Biochemist: The target is a PH domain-containing protein from Inquilinus limosus MP06, possibly just one domain of it: MPDFKHTPEQARAAWVAALRSDAYQQSQGALRDVNYHTEKSSFCCLGVACDVFLKLEGRGEWDCDDYFVVGDYDSSTALPDPVAEWLGLSSSLGRLTEEIDYNSIRVARDLTDLNDSAKYSFGDIADLIEGGKVALSHIPARNQ

The starting binder is a nanobody: EVQLVESGGGLVQAGGSLRLSCVASGITKSIDFMAWYRQPPGNERDWVATIIEKYTAYADSVKGRFTVSRDNAKNTLYLQMNSLEPEDTATYYCWDLFYDIWGQGTLVTVSS

Here is the predicted structure of the unmutated complex.
Amino acid sequence: MPDFKHTPEQARAAWVAALRSDAYQQSQGALRDVNYHTEKSSFCCLGVACDVFLKLEGRGEWDCDDYFVVGDYDSSTALPDPVAEWLGLSSSLGRLTEEIDYNSIRVARDLTDLNDSAKYSFGDIADLIEGGKVALSHIPARNQ
Amino acid sequence: EVQLVESGGGLVQAGGSLRLSCVASGITKSIDFMAWYRQPPGNERDWVATIIEKYTAYADSVKGRFTVSRDNAKNTLYLQMNSLEPEDTATYYCWDLFYDIWGQGTLVTVSS
Repeated sequence: MPDFKHTPEQARAAWVAALRSDAYQQSQGALRDVNYHTEKSSFCCLGVACDVFLKLEGRGEWDCDDYFVVGDYDSSTALPDPVAEWLGLSSSLGRLTEEIDYNSIRVARDLTDLNDSAKYSFGDIADLIEGGKVALSHIPARNQ
Repeated sequence: EVQLVESGGGLVQAGGSLRLSCVASGITKSIDFMAWYRQPPGNERDWVATIIEKYTAYADSVKGRFTVSRDNAKNTLYLQMNSLEPEDTATYYCWDLFYDIWGQGTLVTVSS
């Protein structure tokens, strides 16, 4: 698993670029939804990350139920652990460094909240990732 | 609606250099997220290099010898290949990740 072709910084840059592109149609809830009638795919923001992982690393696959599968890990709603590791994220849901209020009584704590409930666009989400608002993995220094 | 056309391949002796070009047309968006792959004779396509906006990544087998660059004004991606080895013999393809479009390829043959 840890023999990735790209560093976490490069992986996040690719994810941001993909979110800002016209290549992915946004949806909510699942990582990927395939419209049965048109056969077109749509993705939540984490689903875009999975698809970018597949393309850049040549690993993983979408199964027939729209789970993203990497080795023994799979998910239909959150990042499989290898994808979160590849991105350098502390959480498979894209936990935010600070909560974001998006109406008078609701807060978002992770990217799934932003994508699904707060209805942030992919552009808004890309700005947050690039701006350092998504919590990254931290390995505490043992000598501190 | 995006087309990719590679060029610049040919026959070169070991130790030599070539510069490949990949011209993108059809869509006017920038070529921000591209890759080079190569297919040696009788083998599968292997990843060579990726360019994503301002950063690049390379396969271990080509690091220090190959350099990816681009010219946005010409909508062209380049692969500068130095210190070529016979093992670099392959058909080289460019790939647009966002639209999942491949070029037709350009053959590079490195003689010993």

Where do they meet?

Structural biologist: At an alanine-rich helical surface, target A13, A14, A17 and A18, with target H6, Q10, D22, K55 and L56 nearby. All structures and outcomes here are computed, so the verdicts reflect predicted interface scores, not measured affinities. Numbering is sequential along each chain, and residues are the nanobody's unless marked as the target's.

Biochemist: Each candidate faces the reference, the best design so far. What does W95→F do in CDR3?

Structural biologist: W95 rests against target K55. Predicted affinity falls. F95 has no lasting contact, although E53 now meets target A17. The smaller ring probably cannot reach the lysine.

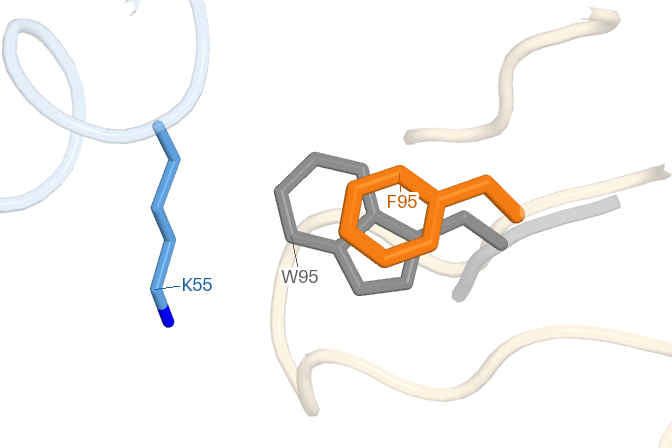
W95→F beside target K55, with the old side chain gray, the new one orange and the target blue. The close-ups each come from a single predicted structure, whose polar contacts are dashed; the description keeps to bonds found in a majority of the models.

Biochemist: And F33→W with F98→N?

Structural biologist: F33 in CDR1 touches target A14, while F98 in CDR3 covers target A17, A18, S21 and A23. The candidate is far inferior by the score and cannot be placed reliably. Crowding at 33 or lost nonpolar surface at 98 could be responsible.

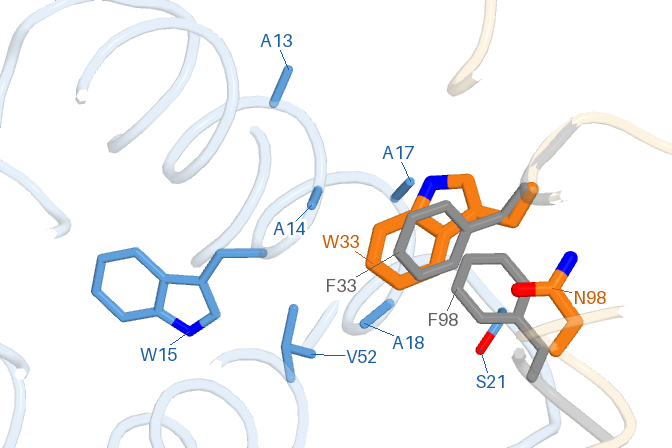
F33→W and F98→N overlaid on the reference pose, near target A14, A17, A18 and S21.

Biochemist: What about I52→S with E53→G, in CDR2?

Structural biologist: I52 sits against target A13, A14 and L56, and E53 grazes target A17. Predicted affinity falls sharply, and no dependable binding arrangement emerges. I suspect serine is too small and polar for that patch, though the changes aren't separated here.

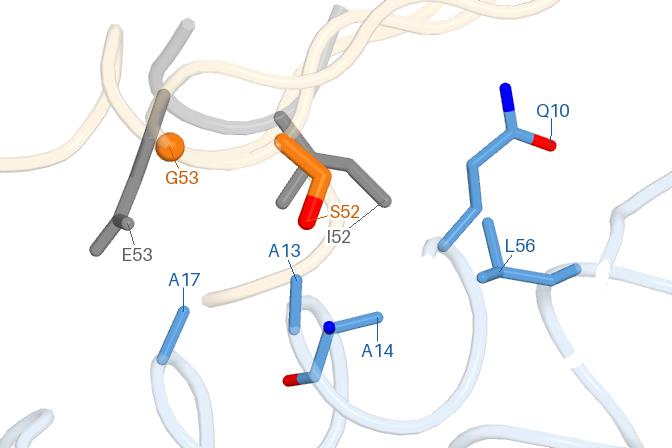
I52→S and E53→G with target A13, A14, A17 and L56.

Biochemist: How does Y55→L with F98→G fare?

Structural biologist: Y55 in CDR2 lies on target Q10 and A13, and F98 on the patch around target A17. The pair is predicted to impair binding. L55 meets target E9 and Q10, while G98 only brushes target S21 and A23. K29 gains a hydrogen bond to the backbone of target R20, but L97 loses its backbone bond to target K55. Uncovering the alanines is a plausible cost.

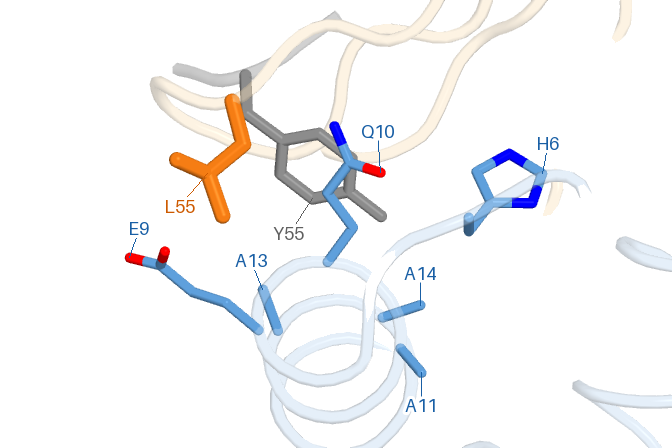
Y55→L with target E9, Q10 and A13.

Biochemist: What happens with I52→Q and L97→F?

Structural biologist: I52 contacts target A13, A14 and L56. L97 in CDR3 leans on target K55 and L56, besides making that backbone bond. The result is far inferior by the score, with no trustworthy pose. Polar glutamine may suit the nonpolar patch poorly, but this pair alone cannot assign blame.

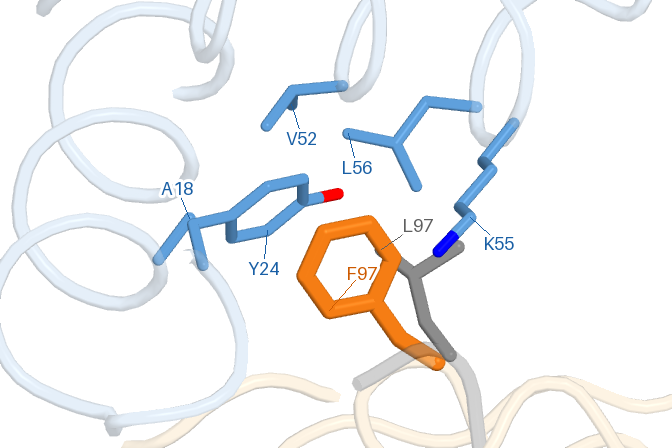
L97→F with target V52, K55 and L56.

Biochemist: And L97→D alone?

Structural biologist: That replaces the leucine beside target K55 and L56. Predicted affinity falls steeply, leaving the nanobody's placement uncertain. Aspartate might seem a partner for lysine, but the position probably needs nonpolar contact with the lysine's hydrocarbon stem and the neighboring leucine.

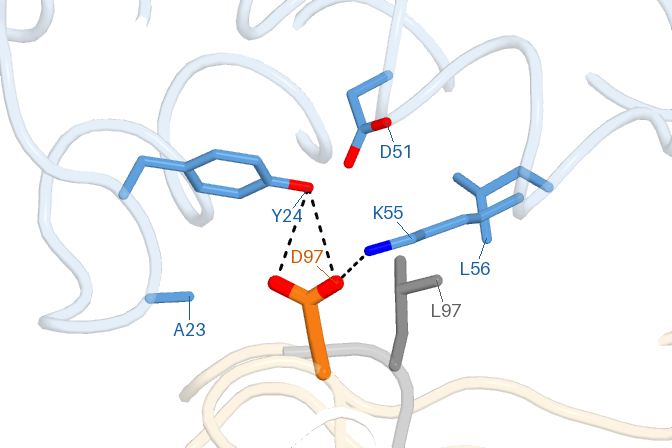
L97→D with target D51, K55 and L56.

Biochemist: What of E53→F with W95→E?

Structural biologist: E53 skims target A17, and W95 lies against target K55. Predicted affinity is about level, so the reference stays. Neither new residue holds a contact, and L97 lets go of target K55, while Y99 gains a hydrogen bond to target D22. That gain may offset the losses.

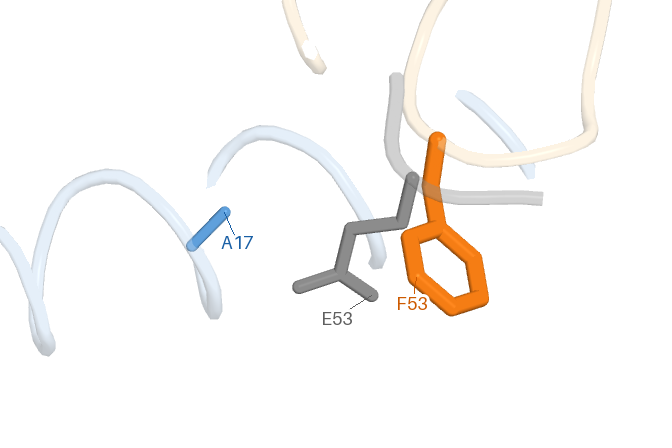
E53→F beside target A17.

Biochemist: How about F33→M with F98→W?

Structural biologist: F33 meets target A14, and F98 spans target A17, A18, S21 and A23. The score is essentially unchanged, and neither change is kept. M33 reaches target A14, A17 and L56, whereas W98 covers only target A17 and S21. Flexible methionine may make up for what the tryptophan gives away.

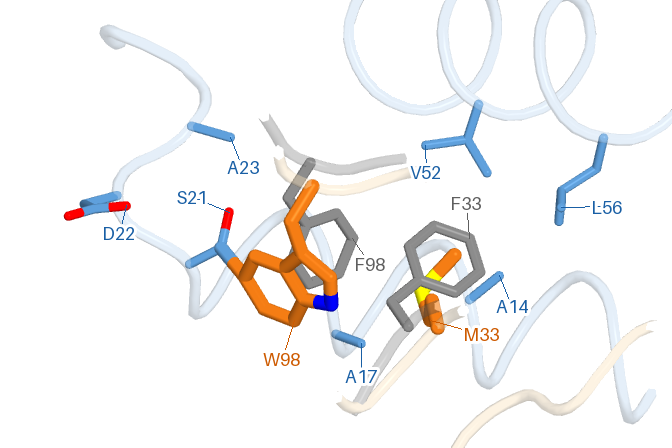
F33→M and F98→W with target A14, A17, S21 and L56.

Biochemist: And I52→W with Y55→F?

Structural biologist: Between them, the originals cover target Q10, A13, A14 and L56. These changes are predicted to impair binding severely, and the complex has no convincing geometry. Tryptophan may be too bulky, although losing the tyrosine hydroxyl could also matter.

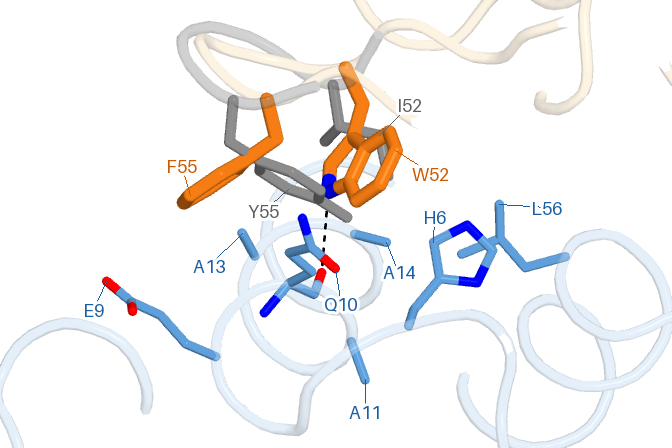
I52→W and Y55→F with target Q10, A13, A14 and L56.

Biochemist: What about I52→V with Y55→G?

Structural biologist: The same contacts, centered on target A13, are involved. Predicted affinity falls a long way, again without a reliable pose. Trimming both side chains probably leaves too little surface against the helix.

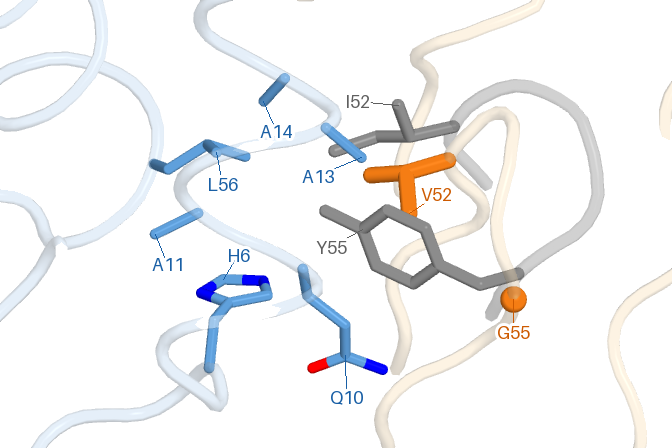
I52→V and Y55→G with target Q10, A13, A14 and L56.

Biochemist: And Y55→H by itself?

Structural biologist: The tyrosine rests on target Q10 and A13. The candidate roughly ties, so the starting design remains the reference. H55 touches both only lightly, and K29 in CDR1 stops packing against target D22. Close contact at 55 seems dispensable, at least with a ring present.

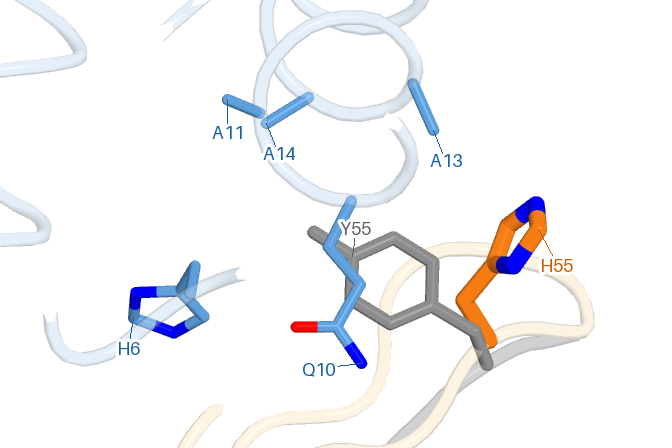
Y55→H with target Q10 and A13.

Biochemist: What does L97→F do by itself?

Structural biologist: Leucine contacts target K55 and L56, with a backbone hydrogen bond to the former. Predicted affinity rises, and this becomes the reference. F97 lies against target V52 and K55, without that bond, and K29 loses its packing on target D22. The larger ring probably fills this nonpolar spot better. That also points to I52→Q as the problem in the earlier pairing.

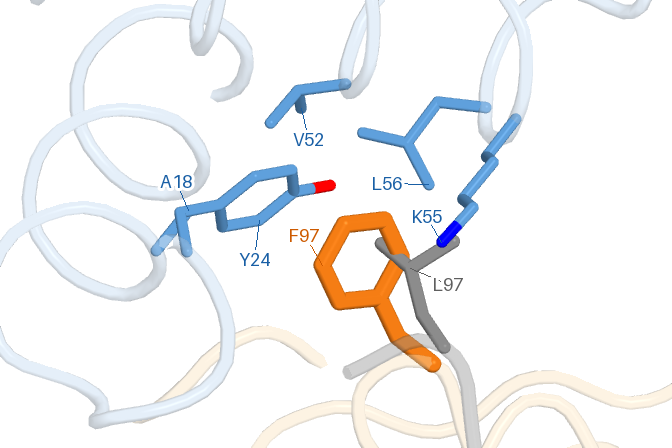
L97→F with target Y24, V52, K55 and L56.

Biochemist: How does A57→S with F98→I fare?

Structural biologist: A57 in CDR2 grazes target K5, H6 and Q10, and F98 now covers target A17, A18 and S21. The candidate is far superior by the score, and both changes carry forward. S57 hydrogen-bonds to target Q10, and I98 sits on target A17 and A18. F33 shifts from target A14 and L56 to target A17, I52 gains target Q10, and F97 trades target V52 for the backbone bond to target K55. The added hydroxyl, a snugger fit on the alanines, or both could explain it.

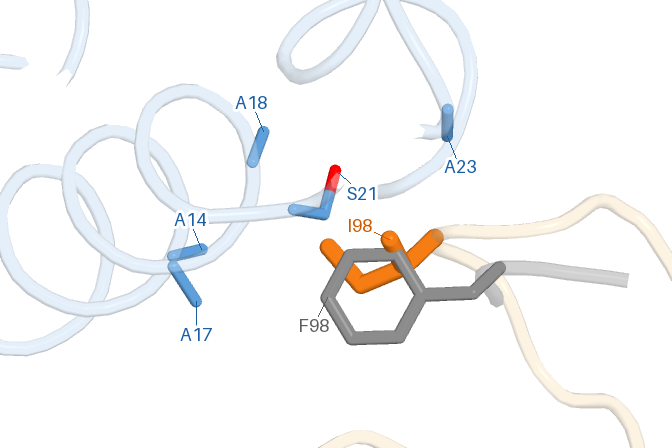
F98→I with target A17, A18 and S21.

Biochemist: What about K29→W with F33→R?

Structural biologist: K29 only brushes target D22 here, and F33 rests on target A17. The pair is predicted to impair binding and is dropped. W29 finds no stable partner, and R33 skims target A17 and S21, although F97 gains target A14 and Y99 bonds to the backbone of target D22. Charged arginine probably suits the alanines poorly, and removing a lysine near an aspartate may also cost something.

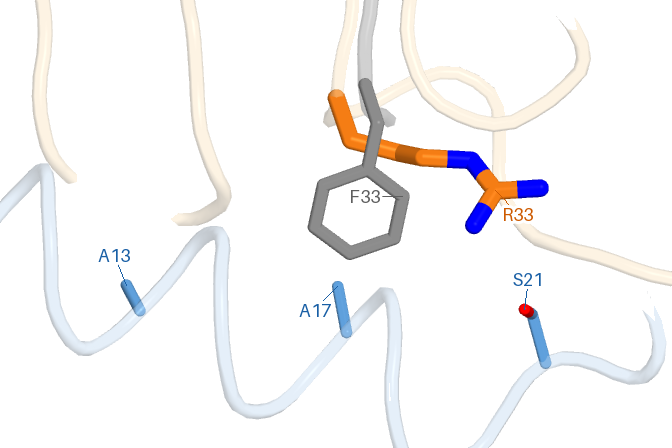
F33→R with target A13, A17 and S21.

Biochemist: And I31→V with E53→G?

Structural biologist: Neither I31 in CDR1 nor E53 consistently touches the target in this reference. Predicted affinity rises, making this the new reference. V31 and G53 have no lasting partners either, so contacts don't explain the gain.

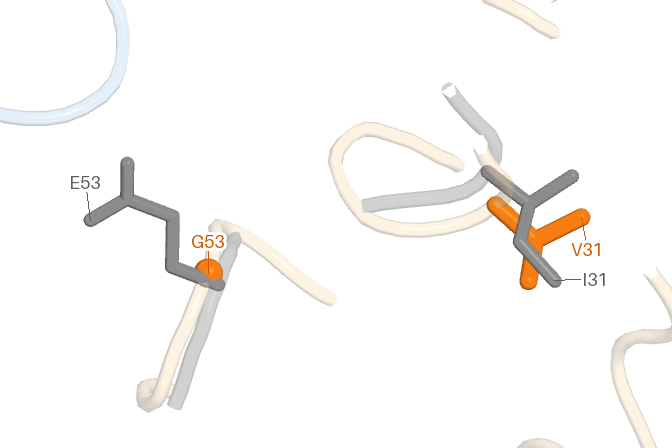
I31→V and E53→G, with no target residue near enough to draw.

Biochemist: What does T50→Y do in CDR2?

Structural biologist: T50 nestles against target H6 and hydrogen-bonds to it. Predicted affinity falls sharply, and the reference stands. Y50 still touches target H6 and reaches target L56, bonding to its backbone. F33 regains target A14 and L56, and the T56 backbone bonds to target Q10. However, I52 and S57 lose their hold on target Q10, and F97 loses its bond to target K55. The bulky ring apparently displaces a better arrangement.

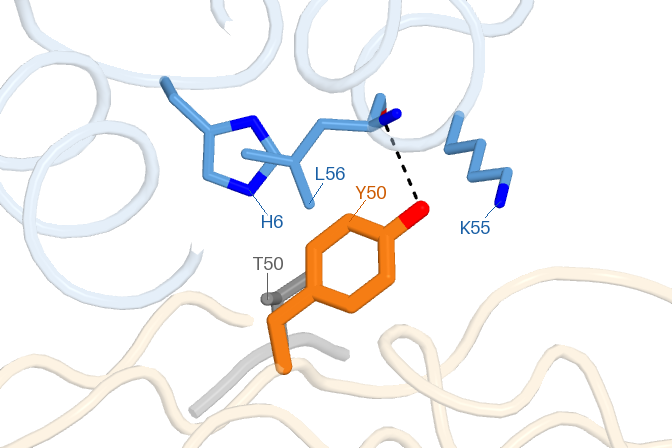
T50→Y with target H6, K55 and L56.

Biochemist: Which design is best overall?

Structural biologist: The one carrying I31→V, E53→G, A57→S, L97→F and F98→I. It is far superior to the start by the score, with a confidently predicted interface: EVQLVESGGGLVQAGGSLRLSCVASGITKSVDFMAWYRQPPGNERDWVATIIGKYTSYADSVKGRFTVSRDNAKNTLYLQMNSLEPEDTATYYCWDFIYDIWGQGTLVTVSS

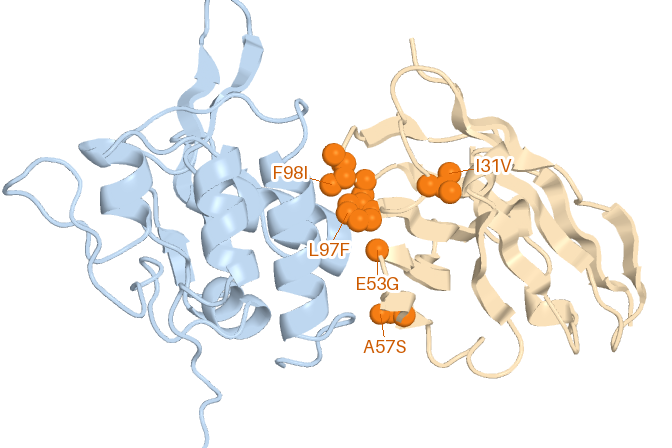
The whole final complex, with the target pale blue, the binder pale orange and side chains that differ from the start as orange spheres.

Biochemist: So what does this target want from a binder?

Structural biologist: The predictions favor a nonpolar center fitted to the alanines: I52 on target Q10, A13 and A14, F33 on target A17, and I98 on target A17 and A18. Beside it they favor aromatic rings, with F97 at target K55 and L56 and W95 at target K55, though glutamate at 95 is tolerated in one pairing.

Around the edge, they favor small hydroxyl side chains, with T50 bonding to target H6 and S57 to target Q10, although S57 and I98 share their credit. Y55 lies along the helix and can give way to histidine. Framework W47 meets target K5, Y99 bonds to target D22, and D100 touches target K55.

They argue against aspartate at 97, tyrosine at 50 and phenylalanine at 95. Less certainly, since these changes come in pairs, they disfavor replacing I52, putting arginine at 33, or leaving 98 tiny or polar.